# A Nanobody Against an Achromobacter Bacteriophage Protein

A phenylalanine projected from a helix of the target, a bacteriophage protein from Achromobacter, and side chains from the framework and all three binding loops (CDRs) of a nanobody gathered around it.

The target sequence was: MEFAIKGVNYRSGRLSAMQQFHVARRVAPALTGLVAALGGNAPSKDDFAQALAPLADAVARMPDADAEYVMGACLGVVSRQTDATTWAPVWRSGQIAFDDIDVGAMMQIAAKVIQDNLGNIFGALPASVPAK

The starting nanobody, numbered sequentially along its chain, was: QWQLVESGGGLVQAGGSLRLSCTASGFTVSRALNGWYRQTAGNEREWVAAIDLNGDTAYADSVKGRFTISRDNAKNTVYLQMNSLKPEDTAVYYCAAIVASRGLKSWLEFYWGQGTPVTVSS

Predicted starting complex, target first:
């Protein structure tokens, strides 16, 4: 998935099944209570796609060890366009590779990766097994 | 009343095989992130395997090549096929799922089964 921040193009890759599970497990508690903004409705795929600010806030509020995992996993699948045909990883050896990517941008990038990789959990329709 | 129920645990000799089942009710396993964990006495639960919505899998290094996670959507069940079992695999095995919330408290909900004990004798 390609996206732009401050005129710079990024490309998010795919998290492994392991990374998806571990990221989702760490993010889920930080999203508790945000459902009230949905007017009493269960979250949809479209609601999740619009949740960039709540996701960034969730990452900012998690314990440091969880945030370190989530940031490393998410940024580790991101490339930045450096010229018309060249893409370079933004994350190398546990560090951001570009000086102009500040903490705010890192959180936006991580939130985009989460949206792109976990949005399908919600689906377009309610769960197929109804509650009694 | 979303539930995960594990079954298939028991006593098996080293080198043997066992298939664990995890049946979900209240949600569809094909719309969930599914995984298996295990726990030995006095230790934290250890992640073992995961399967994503596309069916792609990942494994802990200690079980890679020996264990296979899979899903049967018609039975709403996730499996863990355990081959070439070692005494070190002795643990209580838990299935876990992360699903889109249908409730009013969160976006994602995390469910554990009650666990199924596996003993691998030498």
């Amino acid at each position: 998935m390609e996206f732009a921040i401050k005129g710079v193009n990024y490309r998010s890759g795919r998290l492994s099944a392991m990374q998806q599970f571990h990221v989702a497990r760490r993010v889920a508690p930080a999203l508790t209570g945000l459902v009230a903004a949905l007017g009493g409705n269960a979250p949809s795929k479209d609601d999740f796609a619009q949740a960039l600010a709540p996701l960034a806030d969730a990452v900012a509020r998690m314990p440091d060890a969880d945030a370190e995992y989530v940031m490393g996993a998410c940024l580790g699948v991101v490339s930045r366009q450096t010229d018309a045909t060249t893409w370079a990883p933004v994350w190398r050896s546990g560090q951001i590779a570009f000086d102009d990517i500040d903490v705010g941008a890192m959180m936006q990038i991580a939130a985009k990766v989460i949206q792109d990789n976990l949005g399908n959990i919600f689906g377009a329709l309610p769960a197929s097994v109804p509650a009694k | 009343q979303w539930q995960l129920v594990e079954s298939g645990g028991g006593l098996v000799q080293a080198g043997g095989s066992l298939r664990l089942s995890c049946t979900a009710s209240g949600f569809t396993v094909s719309r969930a992130l599914n995984g298996w964990y295990r726990q030995t006495a006095g230790n934290e639960r250890e992640w073992v395997a995961a399967i994503d919505l596309n069916g792609d899998t990942a494994y802990a290094d200690s079980v890679k090549g020996r264990f296979t996670i899979s899903r049967d959507n018609a039975k709403n069940t996730v499996y863990l096929q355990m081959n070439s079992l070692k005494p070190e695999d002795t643990a209580v095995y838990y299935c876990a799922a992360i699903v889109a919330s249908r409730g009013l408290k969160s976006w994602l909900e995390f469910y554990w089964g009650q666990g199924t004990p596996v003993t691998v004798s030498s």

All structures and binding outcomes described here were computed, and none was measured.

The phenylalanine, target Phe21, lay between Arg14 and Arg25, while target Leu31, Leu34, Phe48 and Phe122 formed a hydrophobic patch under CDR3. Each mutant was compared with its parent, the best design up to that point.

## The helix around Phe21

L33N, in CDR1, left the predicted hold on the target far looser than the parent's. Binder Leu33 had rested against target Gln20, Phe21 and Ile121, and the mutant could not be placed reliably. A polar amide was probably a poor substitute for leucine on this largely nonpolar surface. Leucine was kept.

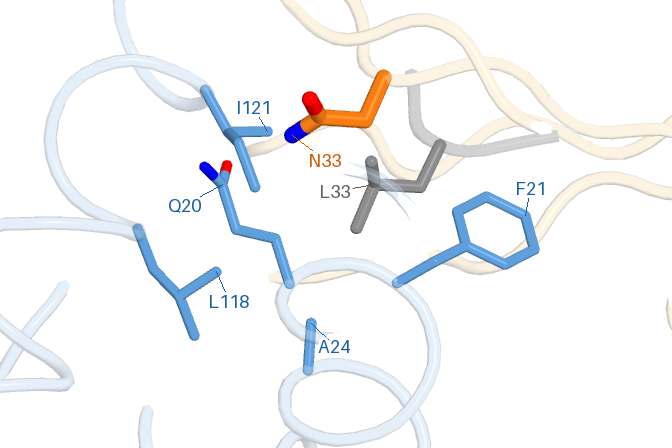
L33N is shown with the old side chain in gray, the new one in orange, and target residues including Gln20, Phe21 and Ile121 in blue. Dashes in these pictures mark polar contacts in a single prediction; only those that persist from model to model count as bonds in the text.

For predicted binding, the CDR2 mutation A50E was severely detrimental. The methyl group of binder Ala50 had fitted against target Ala17 and Phe21, whereas the mutant had no dependable binding geometry. Glutamate may have been too long for the space, and its charge costly to bury. Alanine stayed.

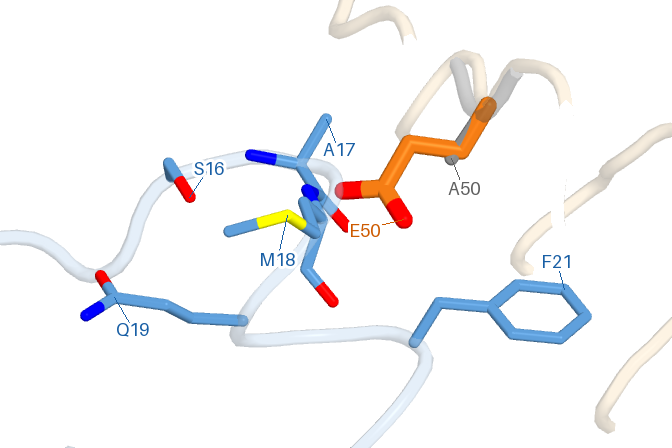
A50E is overlaid on the parent's pose beside target Ala17, Met18 and Phe21.

With F110E applied in CDR3, modelled binding was enhanced. Binder Phe110 had lain against target Phe21 and Arg25. Glutamate gave up the aromatic contact but stayed against Arg25 and formed a salt bridge with it, suggesting that a complementary charge was worth more here than a ring. Elsewhere in the binder, Tyr37 moved its hydrogen bond from target Arg25 to His22, Leu108 reached target Leu31, and Ala58 drew away from target Ala17 and Met18. This mutant became the parent.

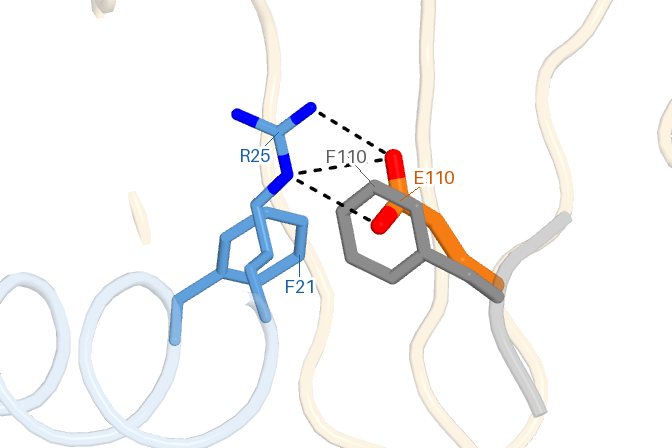
F110E is shown with target Phe21 and Arg25.

## The rim of the interface

L104V, in CDR3, left the computed hold about as it was. Leucine and valine alike only grazed target Val35, so shortening the side chain apparently altered little. The mutation was not retained.

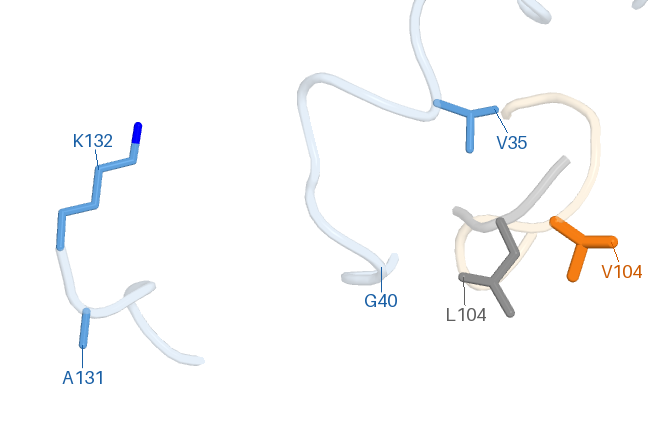
L104V is shown near target Val35 and Gly40.

As far as predicted binding went, R31A+R102M was roughly neutral. In CDR1, binder Arg31 had formed a hydrogen bond to the backbone of target Asn120, and alanine met target Ala124 instead. In CDR3, Met102 settled against the target loop from Gly40 to Ala42, which arginine had only skimmed, and against Val129. Binder Ala100 also gained contact with target Leu125. The added packing may have offset the lost hydrogen bond, or neither may have mattered much. The parent was unchanged.

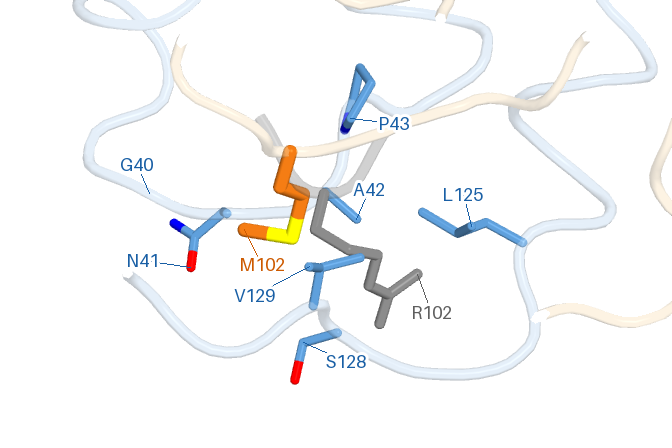
R102M is shown with target Gly40, Asn41, Ala42 and Val129.

With A58D+L104G, binding was predicted to improve. In CDR2, binder Ala58 had scarcely reached target Ala17 and Met18, whereas aspartate formed a hydrogen bond to Ser16 and lay against Met18. Binder Gly104, like the leucine before it, had only marginal contact with target Val35. A carboxylate is a good hydrogen bond acceptor, which offered a plausible explanation, but glycine also changes the flexibility of a loop, and the two effects were not separated. Both mutations were carried forward.

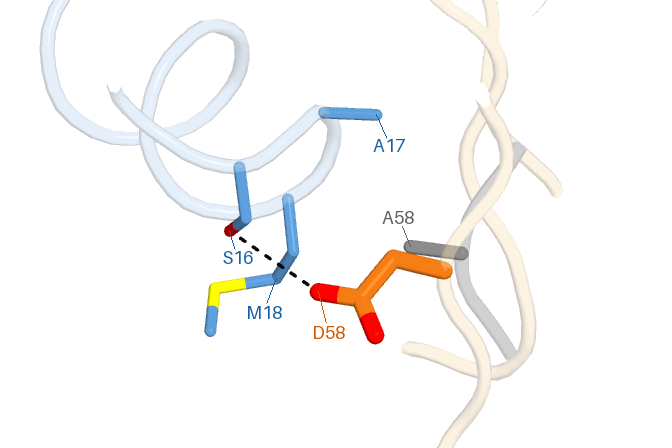
A58D is shown with target Ser16, Ala17 and Met18.

R31M left the expected grip on the target essentially unchanged. In this parent, binder Arg31 merely brushed target Ile121 and the stretch from Ala124 to Pro126, and methionine leaned on target Gly123. The position seemed too peripheral for its charge to matter much, and arginine remained.

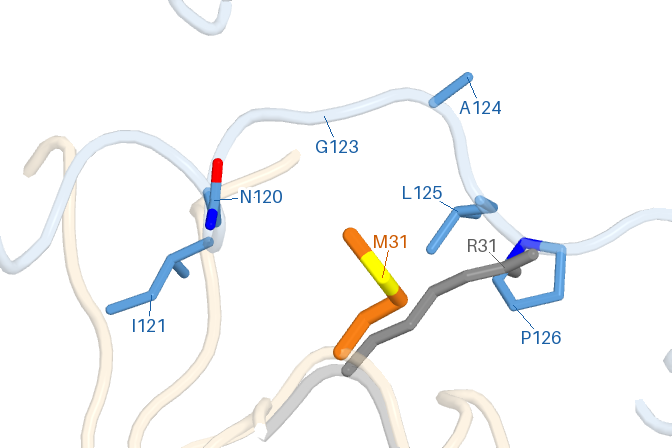
R31M is shown near target Ile121, Gly123 and Ala124.

In terms of modelled binding, D58F was strongly detrimental. Phenylalanine could not supply the hydrogen bond that binder Asp58 had made to target Ser16, and no trustworthy arrangement of the complex emerged. Since alanine had been tolerated without that bond, crowding by the ring near target Met18 was a likely further cause. Aspartate was kept.

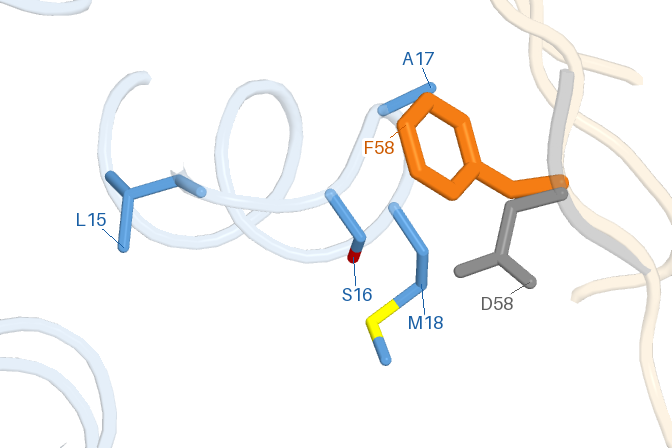
D58F is overlaid on the parent's pose beside target Ser16, Ala17 and Met18.

## The CDR3 loop and its surroundings

Once G103S was introduced, predicted binding was enhanced. Binder Gly103 had lain at the fringe of target Gly40 and Ala42, and serine made similarly faint contact with Asn41, Ala42 and Pro43. The clearer change was at binder Trp107, which gained a hydrogen bond to the backbone of target Leu34. Serine permits fewer backbone conformations than glycine, so it may have acted indirectly by shaping the loop. This mutant became the parent.

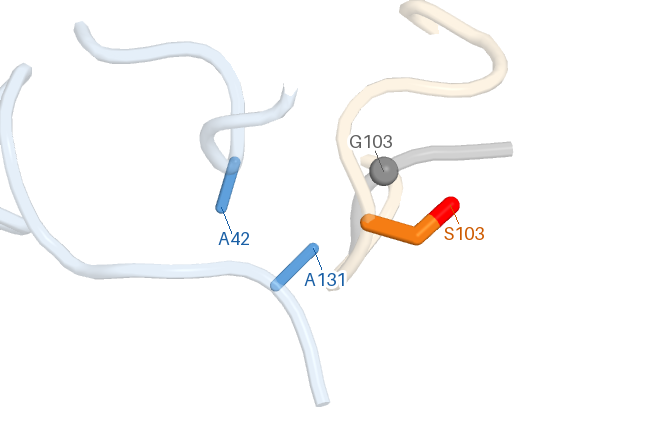
G103S is shown with target Ala42 and Ala131.

A100D made the modelled hold much looser. Both side chains touched target Phe122, but aspartate brought a charge against a nonpolar ring. Binder Ser101 lost its contact with target Pro43, and binder Trp107, although it now reached target Ala51, lost its hydrogen bonds to the backbone of Leu31 and Leu34. A poorly solvated carboxylate probably disturbed the seating of the loop. Alanine was retained.

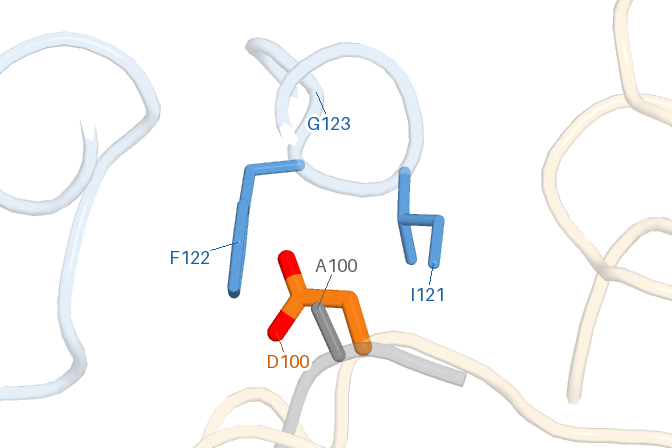
A100D is shown with target Ile121, Phe122 and Gly123.

For computed binding, the CDR1 mutation N34D was about neutral. Neither asparagine nor aspartate did more than graze target Phe21, which may explain why this charge was tolerated. Binder Arg31 gained a hydrogen bond to the backbone of target Ile121, while binder Trp107 and Leu108 lost contact with target Val35 and Leu31, respectively. The parent stood.

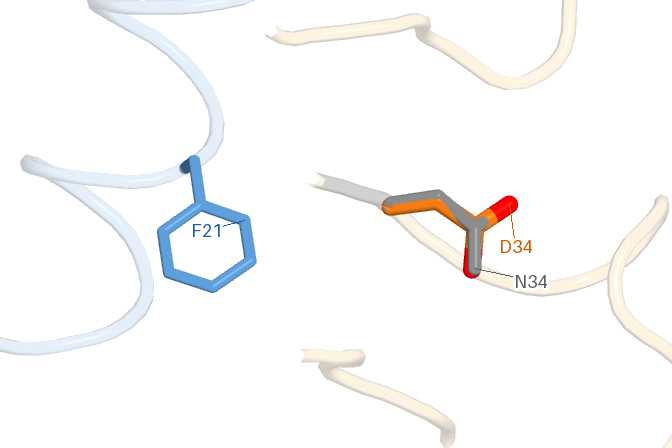
N34D is shown beside target Phe21.

With W107L in place, binding was predicted to be greatly reduced. Binder Trp107 had spread across the target's hydrophobic patch and formed hydrogen bonds to the backbone of Leu31 and Leu34. Leucine kept much of the packing, but it lost those bonds and no longer reached target Leu38 or Asp47. Binder Ser101 also parted from target Pro43. These losses may have contributed, although they did not establish that the position required tryptophan. The mutation was discarded.

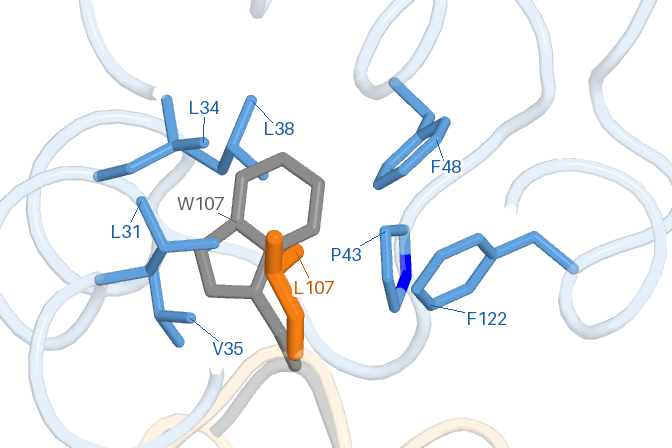
W107L is shown among target Leu31, Leu34, Leu38, Phe48 and Phe122.

## The central helix and the hydrophobic patch

E110I left the predicted hold looser than the parent's. Isoleucine still lay against target Arg25 but could not form the salt bridge made by binder Glu110. Glutamate had now outperformed both an aromatic and an aliphatic residue, which pointed to charge pairing as its advantage, and it was kept.

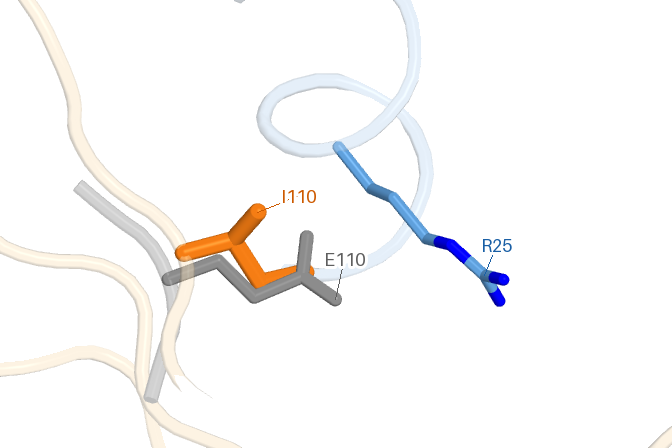
E110I is shown with target Arg25.

As far as modelled binding went, A50W was highly detrimental. Binder Ala50 touched target Ala17 and Met18 in this parent. Tryptophan touched Ala17 and Phe21 instead, and binder Leu108 lost contact with target Leu31. Taken with A50E, the result suggested that there was little room here for a large side chain, whether charged or aromatic. Alanine again stayed.

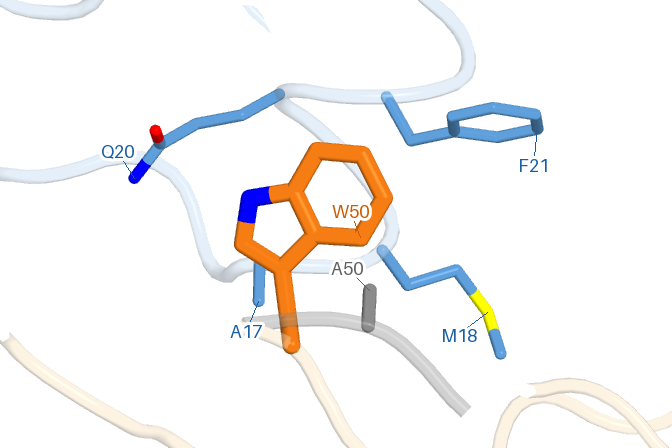
A50W is shown with target Ala17, Met18, Gln20 and Phe21.

With I51V+W107V applied, predicted binding was approximately maintained. At binder position 51, in CDR2, either residue hardly met target Ala17. Binder Val107 kept contact with target Leu31, Leu34, Pro43 and Phe122, but lost Val35, Leu38, Asp47, Phe48 and the backbone hydrogen bonds. Binder Leu108 also lost target Leu31. The contacts did not explain why this pair was tolerated when W107L was not, and neither mutation was tested alone. The pair was not adopted.

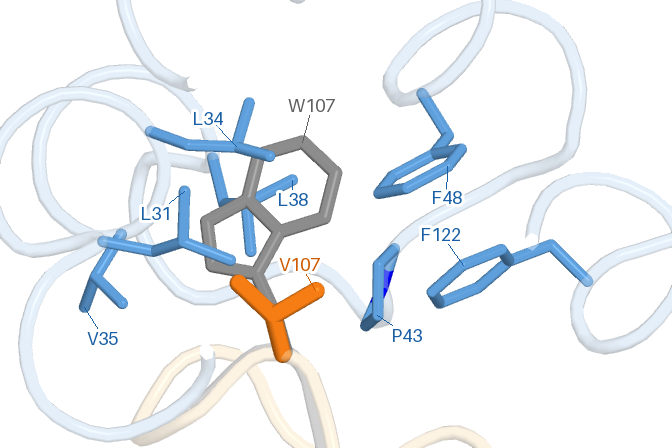
W107V is shown among target Leu31, Leu34, Pro43 and Phe122.

## The interface as a whole

The best design carried A58D+G103S+L104G+F110E and was predicted to bind far better than the starting nanobody, with a confidently modelled interface.

Its sequence was: QWQLVESGGGLVQAGGSLRLSCTASGFTVSRALNGWYRQTAGNEREWVAAIDLNGDTDYADSVKGRFTISRDNAKNTVYLQMNSLKPEDTAVYYCAAIVASRSGKSWLEEYWGQGTPVTVSS

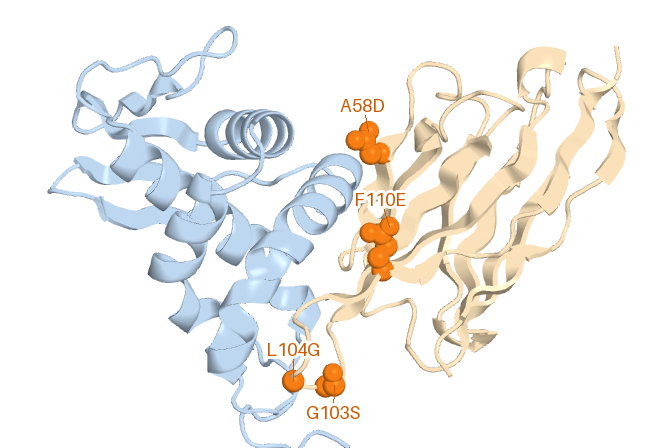
The final complex is shown with the target in pale blue, the binder in pale orange, and the side chains that differ from the start as orange spheres.

The predictions favored a closely fitted nonpolar center, with binder Leu33 against target Phe21 and Ile121, a small Ala50 against target Ala17, and an uncharged Ala100 against target Phe122. Binder Trp107 covered the hydrophobic patch, although the tolerance of valine alongside I51V left the requirement there uncertain.

Around this center, they favored acidic side chains with specific partners: binder Glu110 for target Arg25 and, in company with Gly104, binder Asp58 for target Ser16. Binder Asp52 and Asp56 paired with target Arg14 but were never varied. Serine was preferred to glycine at binder position 103, while the mutants involving positions 31, 34 and 102 made little difference. The binder changes to avoid, by these predictions, were a polar residue at 33, bulk at 50 or 58, a negative charge at 100, leucine at 107 and a nonpolar residue at 110.